Designing a minibinder against bacterial ribosome hibernation promoting factor

The target is ribosome hibernation promoting factor from bacteria, with the sequence: MNLTISGHHLEVTPALRSYVTSKLDRVTRHFDQVVDVKVLLSVENKQEKDKRQRAECRIGVKGNDLFAESAHEDLYAAVDELVDKLDRQVAKHKEKLQSHDRAAAKHLM

The starting binder has the sequence: MDRYERMRAELEREAQRLLRLAEQTDDEREQERLQRQIGRLLTEEQRLFQAQEEEEEEARRRSQ

The predicted pose of the binder on its target:
């Protein structure tokens, strides 16, 4: 599994990298179909109080990509929401795979 | 300038310390509390980064 973490108008420090990696590990730990994971963290560079922290993630799976994004005033909240969304998408993807496996096994009997 | 760098470095060091502590803690309530603290430190570190860049941009405009 290849994990890439990039920043746009945001500095990806060692602590931030470790934090994101730890959160994503929970999503990918039990999903061995993962080929790569690409994370983009970004900030709107404005002087207004409406600065938003964005977190985007693409999980490469054999033959497919899973994608989620989030935005929040707080970078922690943005990452946390992103992980929740990815968790749900991974669960849905795994359910589809299990349904096809059951159908295939049925024909073998 | 030196002030921003010292403050950011301190926040980064503390965030790294808390991350290590969270890995060693078995109590789920304590882990959650640490994760929230880490998130606040990282958010503040980014705010200082942005403030430093804004201050530097303003200084350049005044020099021109």
């Amino acid at each position: 599994m290849n994990l890439t973490i990039s920043g746009h108008h945001l500095e990806v420090t060692p602590a931030l990298r470790s934090y994101v990696t730890s959160k994503l590990d929970r999503v990918t730990r039990h999903f061995d179909q993962v080929v790569d994971v690409k994370v983009l963290l970004s900030v709107e560079n404005k002087q207004e109080k409406d600065k938003r922290q964005r977190a985007e993630c693409r999980i490469g799976v054999k033959g497919n990509d899973l994608f989620a994004e989030s935005a929040h005033e707080d970078l922690y909240a943005a990452v946390d929401e992103l992980v929740d969304k990815l968790d749900r998408q991974v669960a849905k993807h795994k359910e589809k795979l299990q349904s096809h496996d059951r159908a295939a096994a049925k024909h073998l009997m | 300038m030196d002030r921003y760098e010292r403050m950011r470095a301190e926040l980064e060091r503390e965030a790294q310390r808390l991350l290590r502590l969270a890995e060693q803690t078995d109590d789920e309530r304590e882990q959650e509390r640490l994760q929230r603290q880490i998130g606040r430190l990282l958010t503040e570190e980014q705010r200082l980064f942005q403030a430093q860049e804004e201050e530097e941009e303003e200084a350049r405009r005044r020099s021109q």

All structures and binding effects described here are computed, not measured.

What does the swap Gln46→Tyr do in the binder's second helix?

Prediction: A large loss relative to the starting design, which remains the running best. The binder's Gln46 rests against target Leu10 and hydrogen-bonds to the backbone of target Glu11. With tyrosine there, the model finds no reliable way to dock the binder. A plausible reading is that a slim amide can reach the backbone of this target loop, whereas a bulky ring cannot fit the same way.

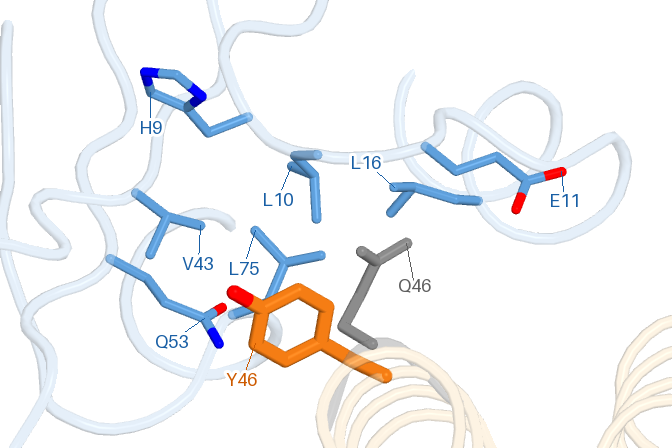
Gln46→Tyr, with the old side chain in gray, the new one in orange, and target residues including Leu10, Glu11 and Leu75 in blue. Throughout, dashed lines are the polar contacts of just the one model drawn; the description keeps to bonds found in a majority of the models.

How does the binder respond to Glu55→Ala, farther along the same helix?

Prediction: Essentially no change in computed binding, so the swap is not kept. Neither glutamate nor alanine has a lasting contact with the target, which probably explains why the charge can be removed without consequence.

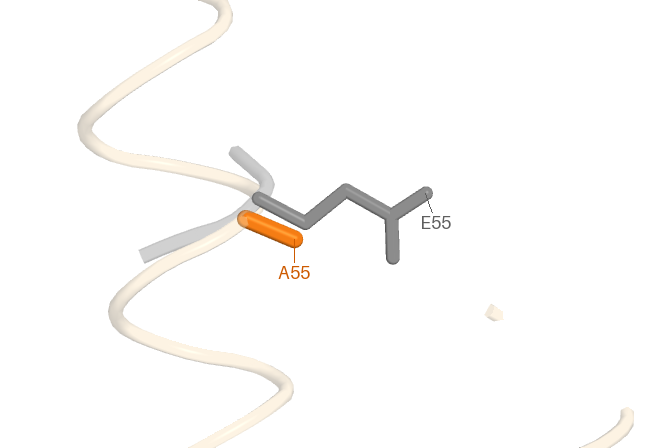
Glu55→Ala on the binder, with no target residue near enough to be drawn.

What happens with Glu12→Tyr/Arg36→Tyr/Thr43→Ser/Glu45→Asp?

Prediction: This variant is strongly disfavored by the calculation and is dropped. In the starting design, Glu12 on the binder's first helix hydrogen-bonds to target Thr13 and the backbone of target Ala15, while the other three residues only graze the target. The variant has no dependable bound arrangement. Losing the Glu12 bonds is the natural suspect, although four simultaneous swaps cannot establish that.

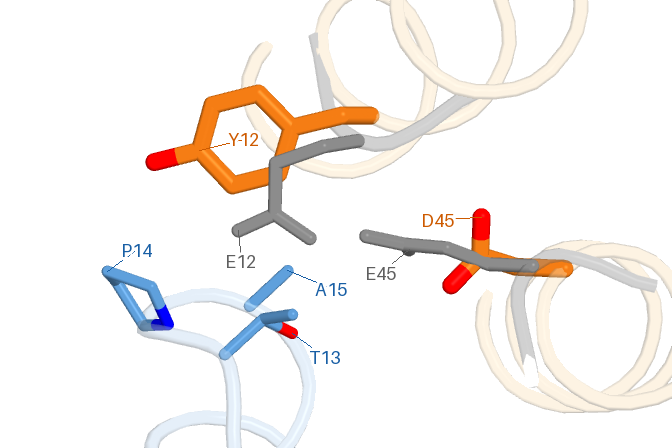
Glu12→Tyr and Glu45→Asp beside target Thr13, Pro14 and Ala15.

What comes of Gln35→Met/Phe49→Tyr, both in the second helix?

Prediction: A predicted gain, and this variant becomes the running best. The binder's Gln35 only brushes target Tyr19 and Lys23, whereas methionine settles against both. At binder position 49, tyrosine keeps the contact with target Glu11 and adds Leu10. A flexible, nonpolar methionine should suit an aromatic ring and the hydrocarbon stem of a lysine, but either swap could be responsible.

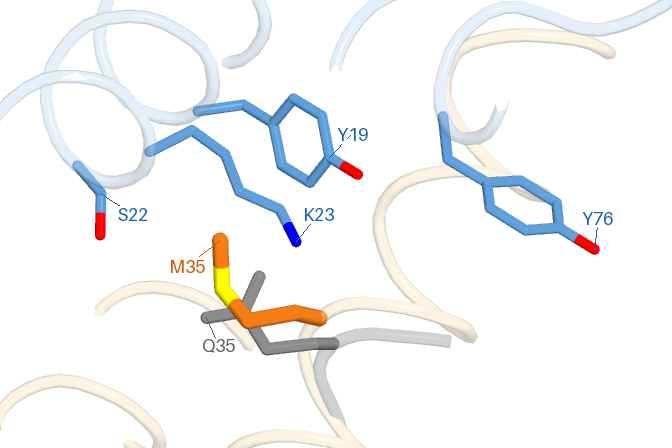
Gln35→Met near target Tyr19, Ser22, Lys23 and Tyr76.

With Met35 and Tyr49 now in the binder, what does Arg40→Gln do?

Prediction: The model sees little difference, and Arg40 stays. The arginine lies against target Tyr76, while glutamine makes no persistent contact. A contact can evidently appear in a structure and still contribute little to predicted binding.

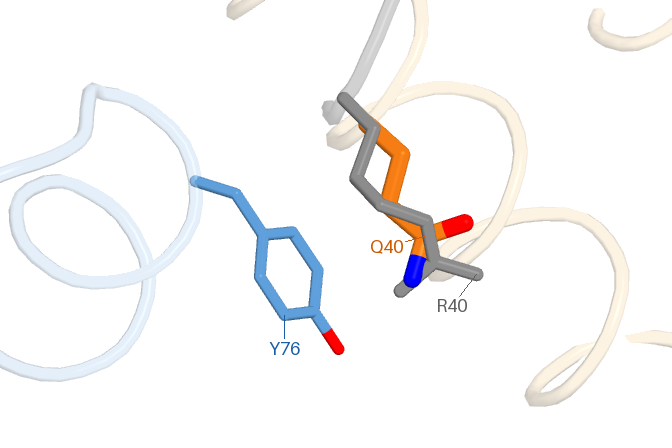
Arg40→Gln next to target Tyr76.

How does Arg8→Met fare in the binder's first helix?

Prediction: It is computed to be about neutral and is not carried forward. The binder's Arg8 forms a salt bridge with target Glu11, and methionine puts nothing in its place. Surface salt bridges compete with water and often yield little net benefit, which may be the case here.

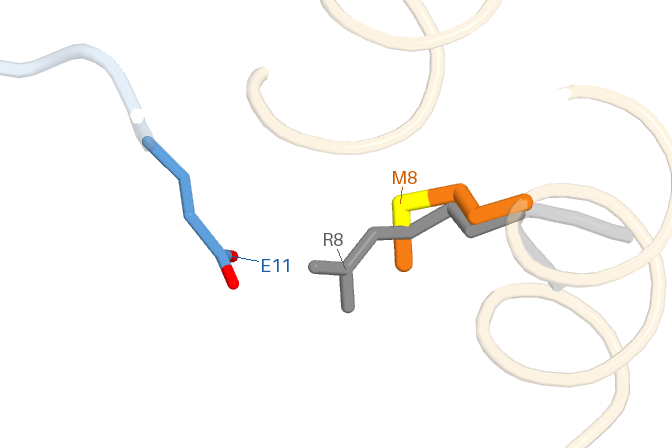
Arg8→Met next to target Glu11.

What is the effect of Glu45→Tyr in the middle of the second helix?

Prediction: The variant is more likely to bind, by the model, and Tyr45 joins the running best. The binder's Glu45 only skims target Thr13. Tyrosine lies against target Glu11 and Thr13 and hydrogen-bonds to Glu11. Elsewhere, binder Tyr49 now meets target His9, and binder Glu53 hydrogen-bonds to that histidine. The benefit could come from removing a negative charge near target Glu11, so the ring's new contacts need not be the cause.

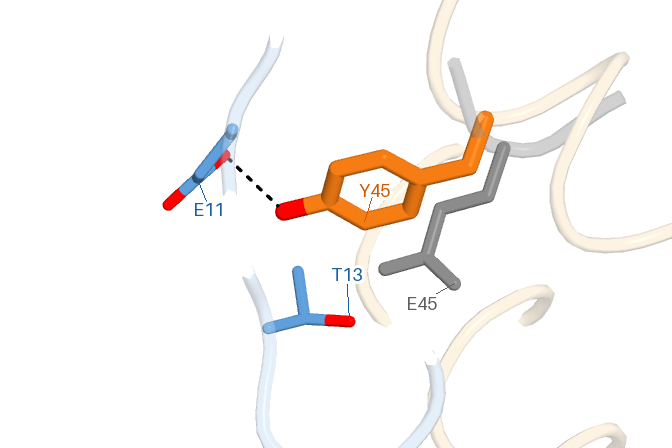
Glu45→Tyr beside target Glu11 and Thr13.

Where does Thr43→Ser/Glu53→Arg take the design?

Prediction: To a predicted loss, so neither swap is kept. The binder's Thr43 sits against target Asp74 and hydrogen-bonds to the backbone of target Leu75, but in this variant serine hardly reaches them. Binder Arg53 preserves the hydrogen bond to target His9, and contact with target Tyr76 passes from binder Arg36 to Arg40. The looser fit at position 43 may matter in this setting, but its effect cannot be separated from the charge reversal at 53.

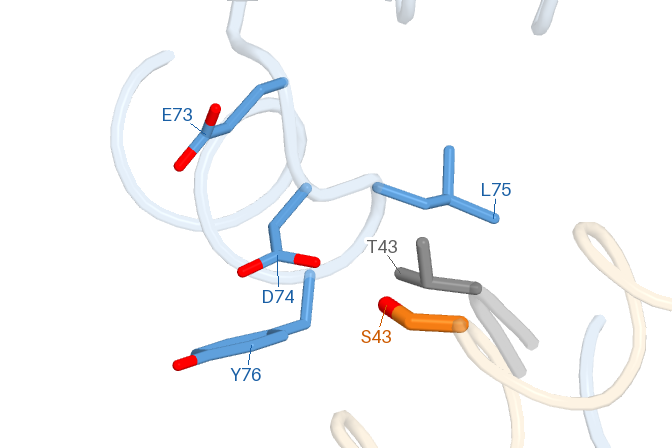
Thr43→Ser near target Glu73, Asp74, Leu75 and Tyr76.

What does Glu12→Leu do on its own?

Prediction: It is computed to be highly unfavorable, and Glu12 is retained. Leucine still touches target Thr13 but cannot make the hydrogen bonds to Thr13 and the Ala15 backbone. Binder Gln16 also loses contact with target Ala15, and binder Glu53 loses its bond to target His9. A target helix begins just after Thr13, and the exposed backbone NH groups at a helix start welcome a carboxylate. That probably explains why a nonpolar side chain of similar size is such a poor substitute.

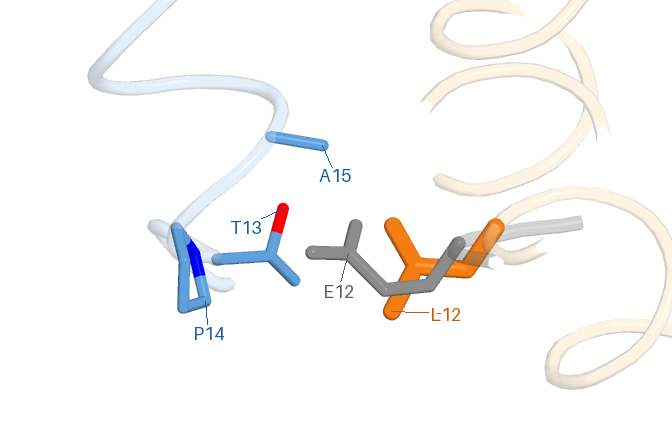
Glu12→Leu beside target Thr13, Pro14 and Ala15.

How does Arg3→Glu/Ile38→Val/Gln52→Met/Glu54→Arg compare with the running best?

Prediction: The calculation disfavors it, and it is set aside. Binder positions 3 and 52 have no stable target contact before or after, and position 54 gives up only a glancing approach to target Lys46. Valine at 38 still leans on target Tyr19, as isoleucine does. The bond between binder Glu53 and target His9 disappears, but these small changes do not clearly explain the result.

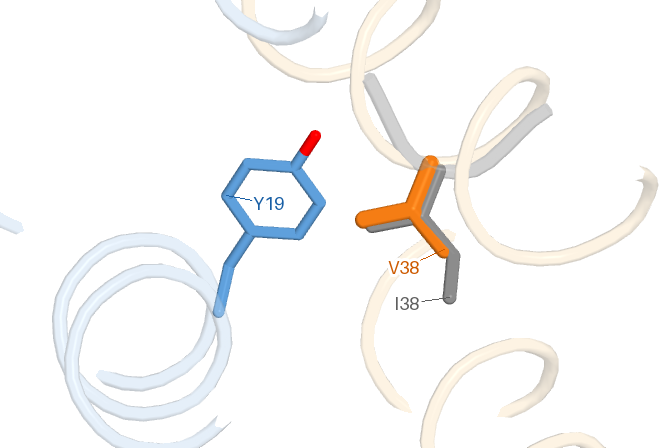
Ile38→Val next to target Tyr19.

What follows from Ile38→Ala/Leu42→Val/Thr43→Ser/Arg47→His, all in the second helix?

Prediction: The combination is favored by the calculation, and all four swaps enter the running best. Binder Ala38 and Val42 both let go of target Tyr19, though Val42 stays against target Ala15 and Leu16. Binder Ser43 now hydrogen-bonds to the backbone of target Leu75 and Tyr76 and nestles against Tyr76. Binder His47 hydrogen-bonds to target Asp74, where arginine only grazed Glu73.

The predicted gain comes even though binder Arg36, Gln46 and Glu53 lose their contacts with target Tyr76, Leu10 and His9, respectively. Perhaps the smaller side chains let the helix settle closer to target residues 74 to 76, which would explain why serine engages here but not when paired with Glu53→Arg. No single swap can take the credit.

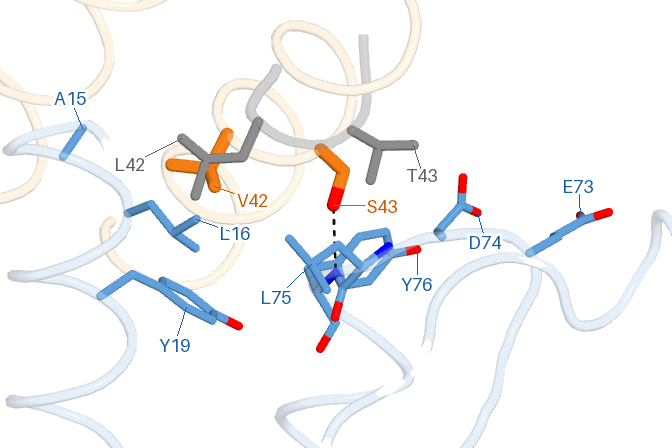
Leu42→Val and Thr43→Ser among target Ala15, Leu16, Tyr19, Asp74, Leu75 and Tyr76.

On this background, what does Glu12→Asp/Glu54→Arg do?

Prediction: Modelled binding stays about level, and the running best is unchanged. Although shorter, aspartate keeps the hydrogen bonds to target Thr13 and the Ala15 backbone, supporting the idea that the carboxylate is what counts. Binder Arg54 comes near the like charge of target Lys51. Binder Gln16 and Gln46 pick up target Pro14 and Leu10, respectively, while binder Gln50 leaves target Val43. These effects may be small or may cancel.

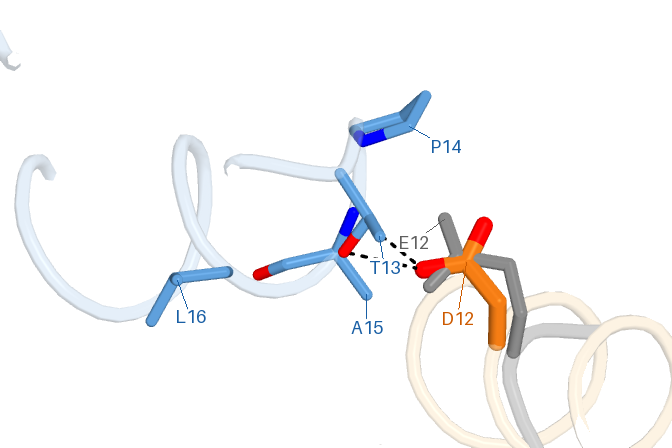
Glu12→Asp beside target Thr13, Pro14, Ala15 and Leu16.

What happens when the binder takes Tyr45→Asn?

Prediction: The variant is about as likely to bind, by the model, and Tyr45 stays. Asparagine gives up the hydrogen bond and packing with target Glu11 and only brushes Thr13, while binder Gln46 gains contact with target Leu10 and Leu75. Since two very different neutral residues serve similarly, the earlier gain at position 45 may owe more to removing glutamate than to adding a ring.

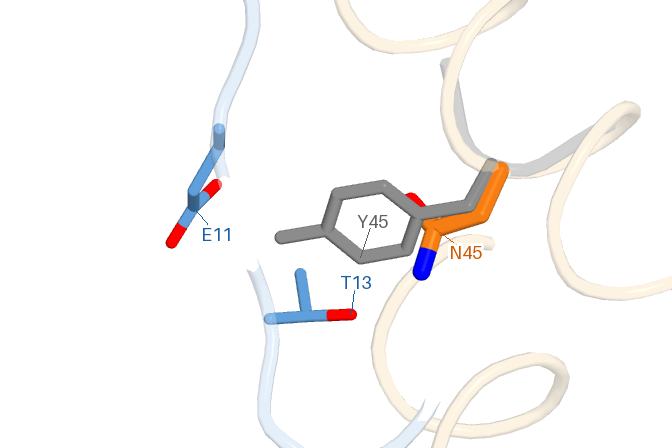
Tyr45→Asn beside target Glu11 and Thr13.

How does the model treat Glu12→Arg/Leu19→Arg/Gln46→Met/Gln50→Phe?

Prediction: As a large predicted loss, and the variant is discarded. In the running best, binder Leu19 lies against target Ala15 and Tyr19, binder Gln50 meets target Val43, and binder Glu12 and Gln46 bond to the target's backbone. No trustworthy complex emerges after the swaps. Arginine reverses the charge at 12 and methionine lacks the amide at 46, both plausible causes, but the other swaps may contribute.

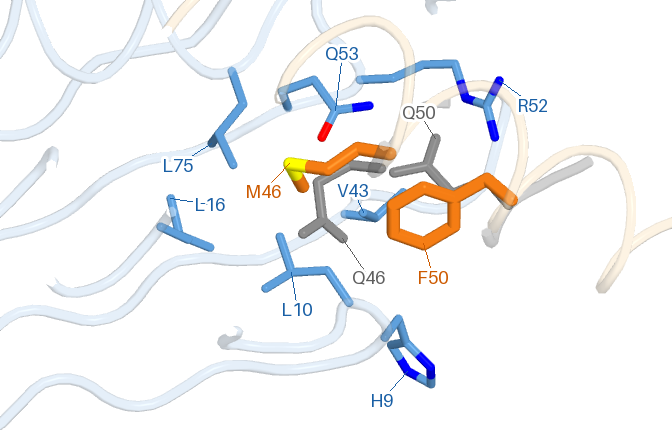
Gln46→Met and Gln50→Phe, overlaid on the earlier design's pose, near target His9, Leu10, Val43 and Leu75.

What about Gln16→Leu/Leu19→Tyr/Gly39→Val/Gln46→Tyr?

Prediction: This variant is far less likely to bind, by the model, and none of it is kept. Beforehand, binder Gln16 and Leu19 both touch target Ala15, and binder Gly39 just reaches target Tyr19 and Tyr76. Afterward, the binder's placement is too uncertain to read contacts from. Gln46→Tyr was very damaging alone in the starting design and may suffice here, though added bulk at 19 and 39 could also crowd the interface.

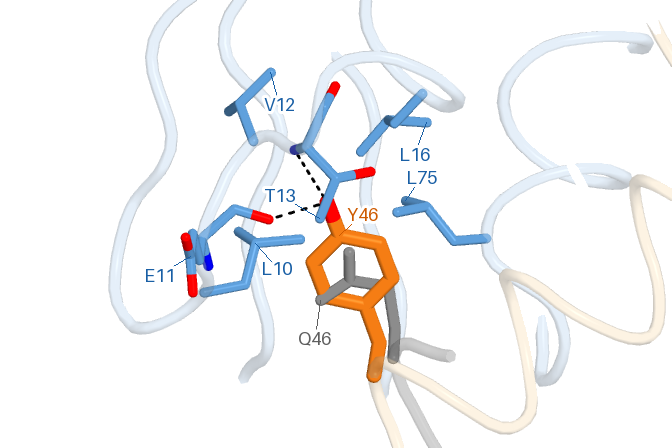
Gln46→Tyr among target Leu10, Glu11, Val12, Thr13, Leu16 and Leu75.

What does Arg40→Thr do to the running best?

Prediction: The computed effect is negligible, so Arg40 remains. Threonine makes only faint contact with target Tyr76, against which arginine rests. Together with the glutamine result, this suggests that the design depends little on that contact.

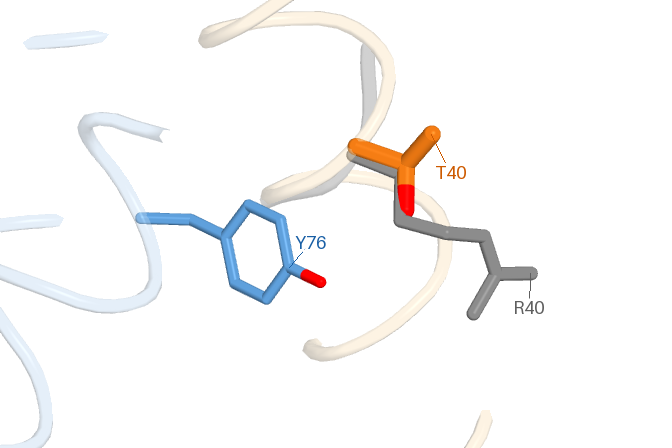
Arg40→Thr next to target Tyr76.

How does Glu12→Arg/Tyr45→Phe/Gln46→Phe/His47→Ile fare?

Prediction: It is computed to be very unfavorable, and the running best stands. The four original binder residues all make hydrogen bonds: Glu12 to target Thr13 and Ala15, Tyr45 and Gln46 to target Glu11, and His47 to target Asp74. The model cannot settle on a placement for the variant. Phenylalanine and isoleucine side chains cannot supply such bonds, and the earlier single swaps point to positions 12 and 46 as the likeliest sources of the loss.

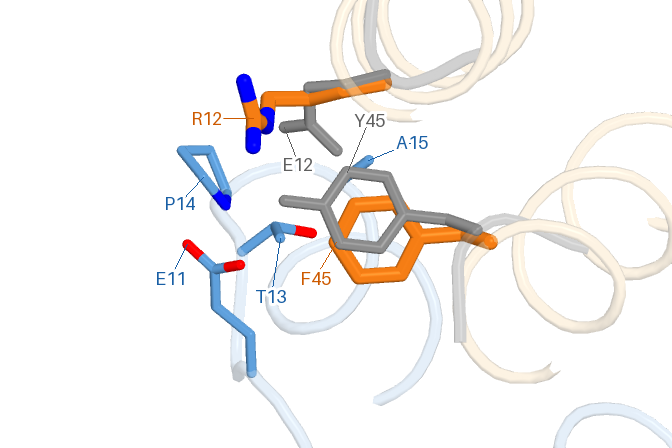
Glu12→Arg and Tyr45→Phe, overlaid on the earlier design's pose, near target Glu11, Thr13, Pro14 and Ala15.

The overall best design carries Gln35→Met/Ile38→Ala/Leu42→Val/Thr43→Ser/Glu45→Tyr/Arg47→His/Phe49→Tyr. It shows a large predicted gain over the start, and its interface is modelled with confidence.

Its sequence is: MDRYERMRAELEREAQRLLRLAEQTDDEREQERLMRQAGRLVSEYQHLYQAQEEEEEEARRRSQ

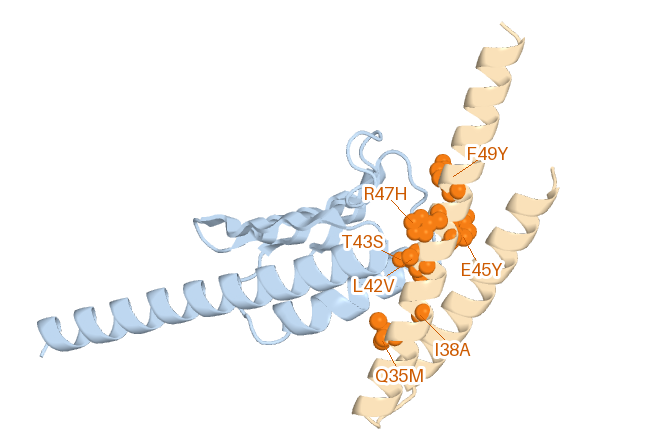
The whole final complex, with the target in pale blue, the binder in pale orange, and side chains that differ from the start as orange spheres.

What, then, does this target want from a binder? Above all, the predictions favor polar side chains that reach its backbone. Binder position 12 calls for a carboxylate, glutamate or apparently aspartate, facing target Thr13 and Ala15. Position 46 does best with glutamine, bonded to the backbone of target Glu11. Beside it, position 45 is better neutral than acidic, with tyrosine and asparagine performing alike.

Other preferences are supported only in combination. The calculation favors binder Met35 against target Tyr19, Ser22 and Lys23, together with binder Tyr49 against target Leu10 and Glu11. It also favors small residues at binder positions 38, 42 and 43 along with His47, a set that keeps nonpolar contact with target Ala15 and Leu16 and hydrogen-bonds to the stretch from Asp74 to Tyr76. Binder Leu19 covers target Ala15 and Tyr19, though its contribution is never isolated.

Binder positions 8, 40 and 55 tolerate the swaps tried. What the predictions argue against is a nonpolar, aromatic or positive residue at 12, or a hydrophobic or aromatic replacement for Gln46: every variant containing one suffers a large predicted loss.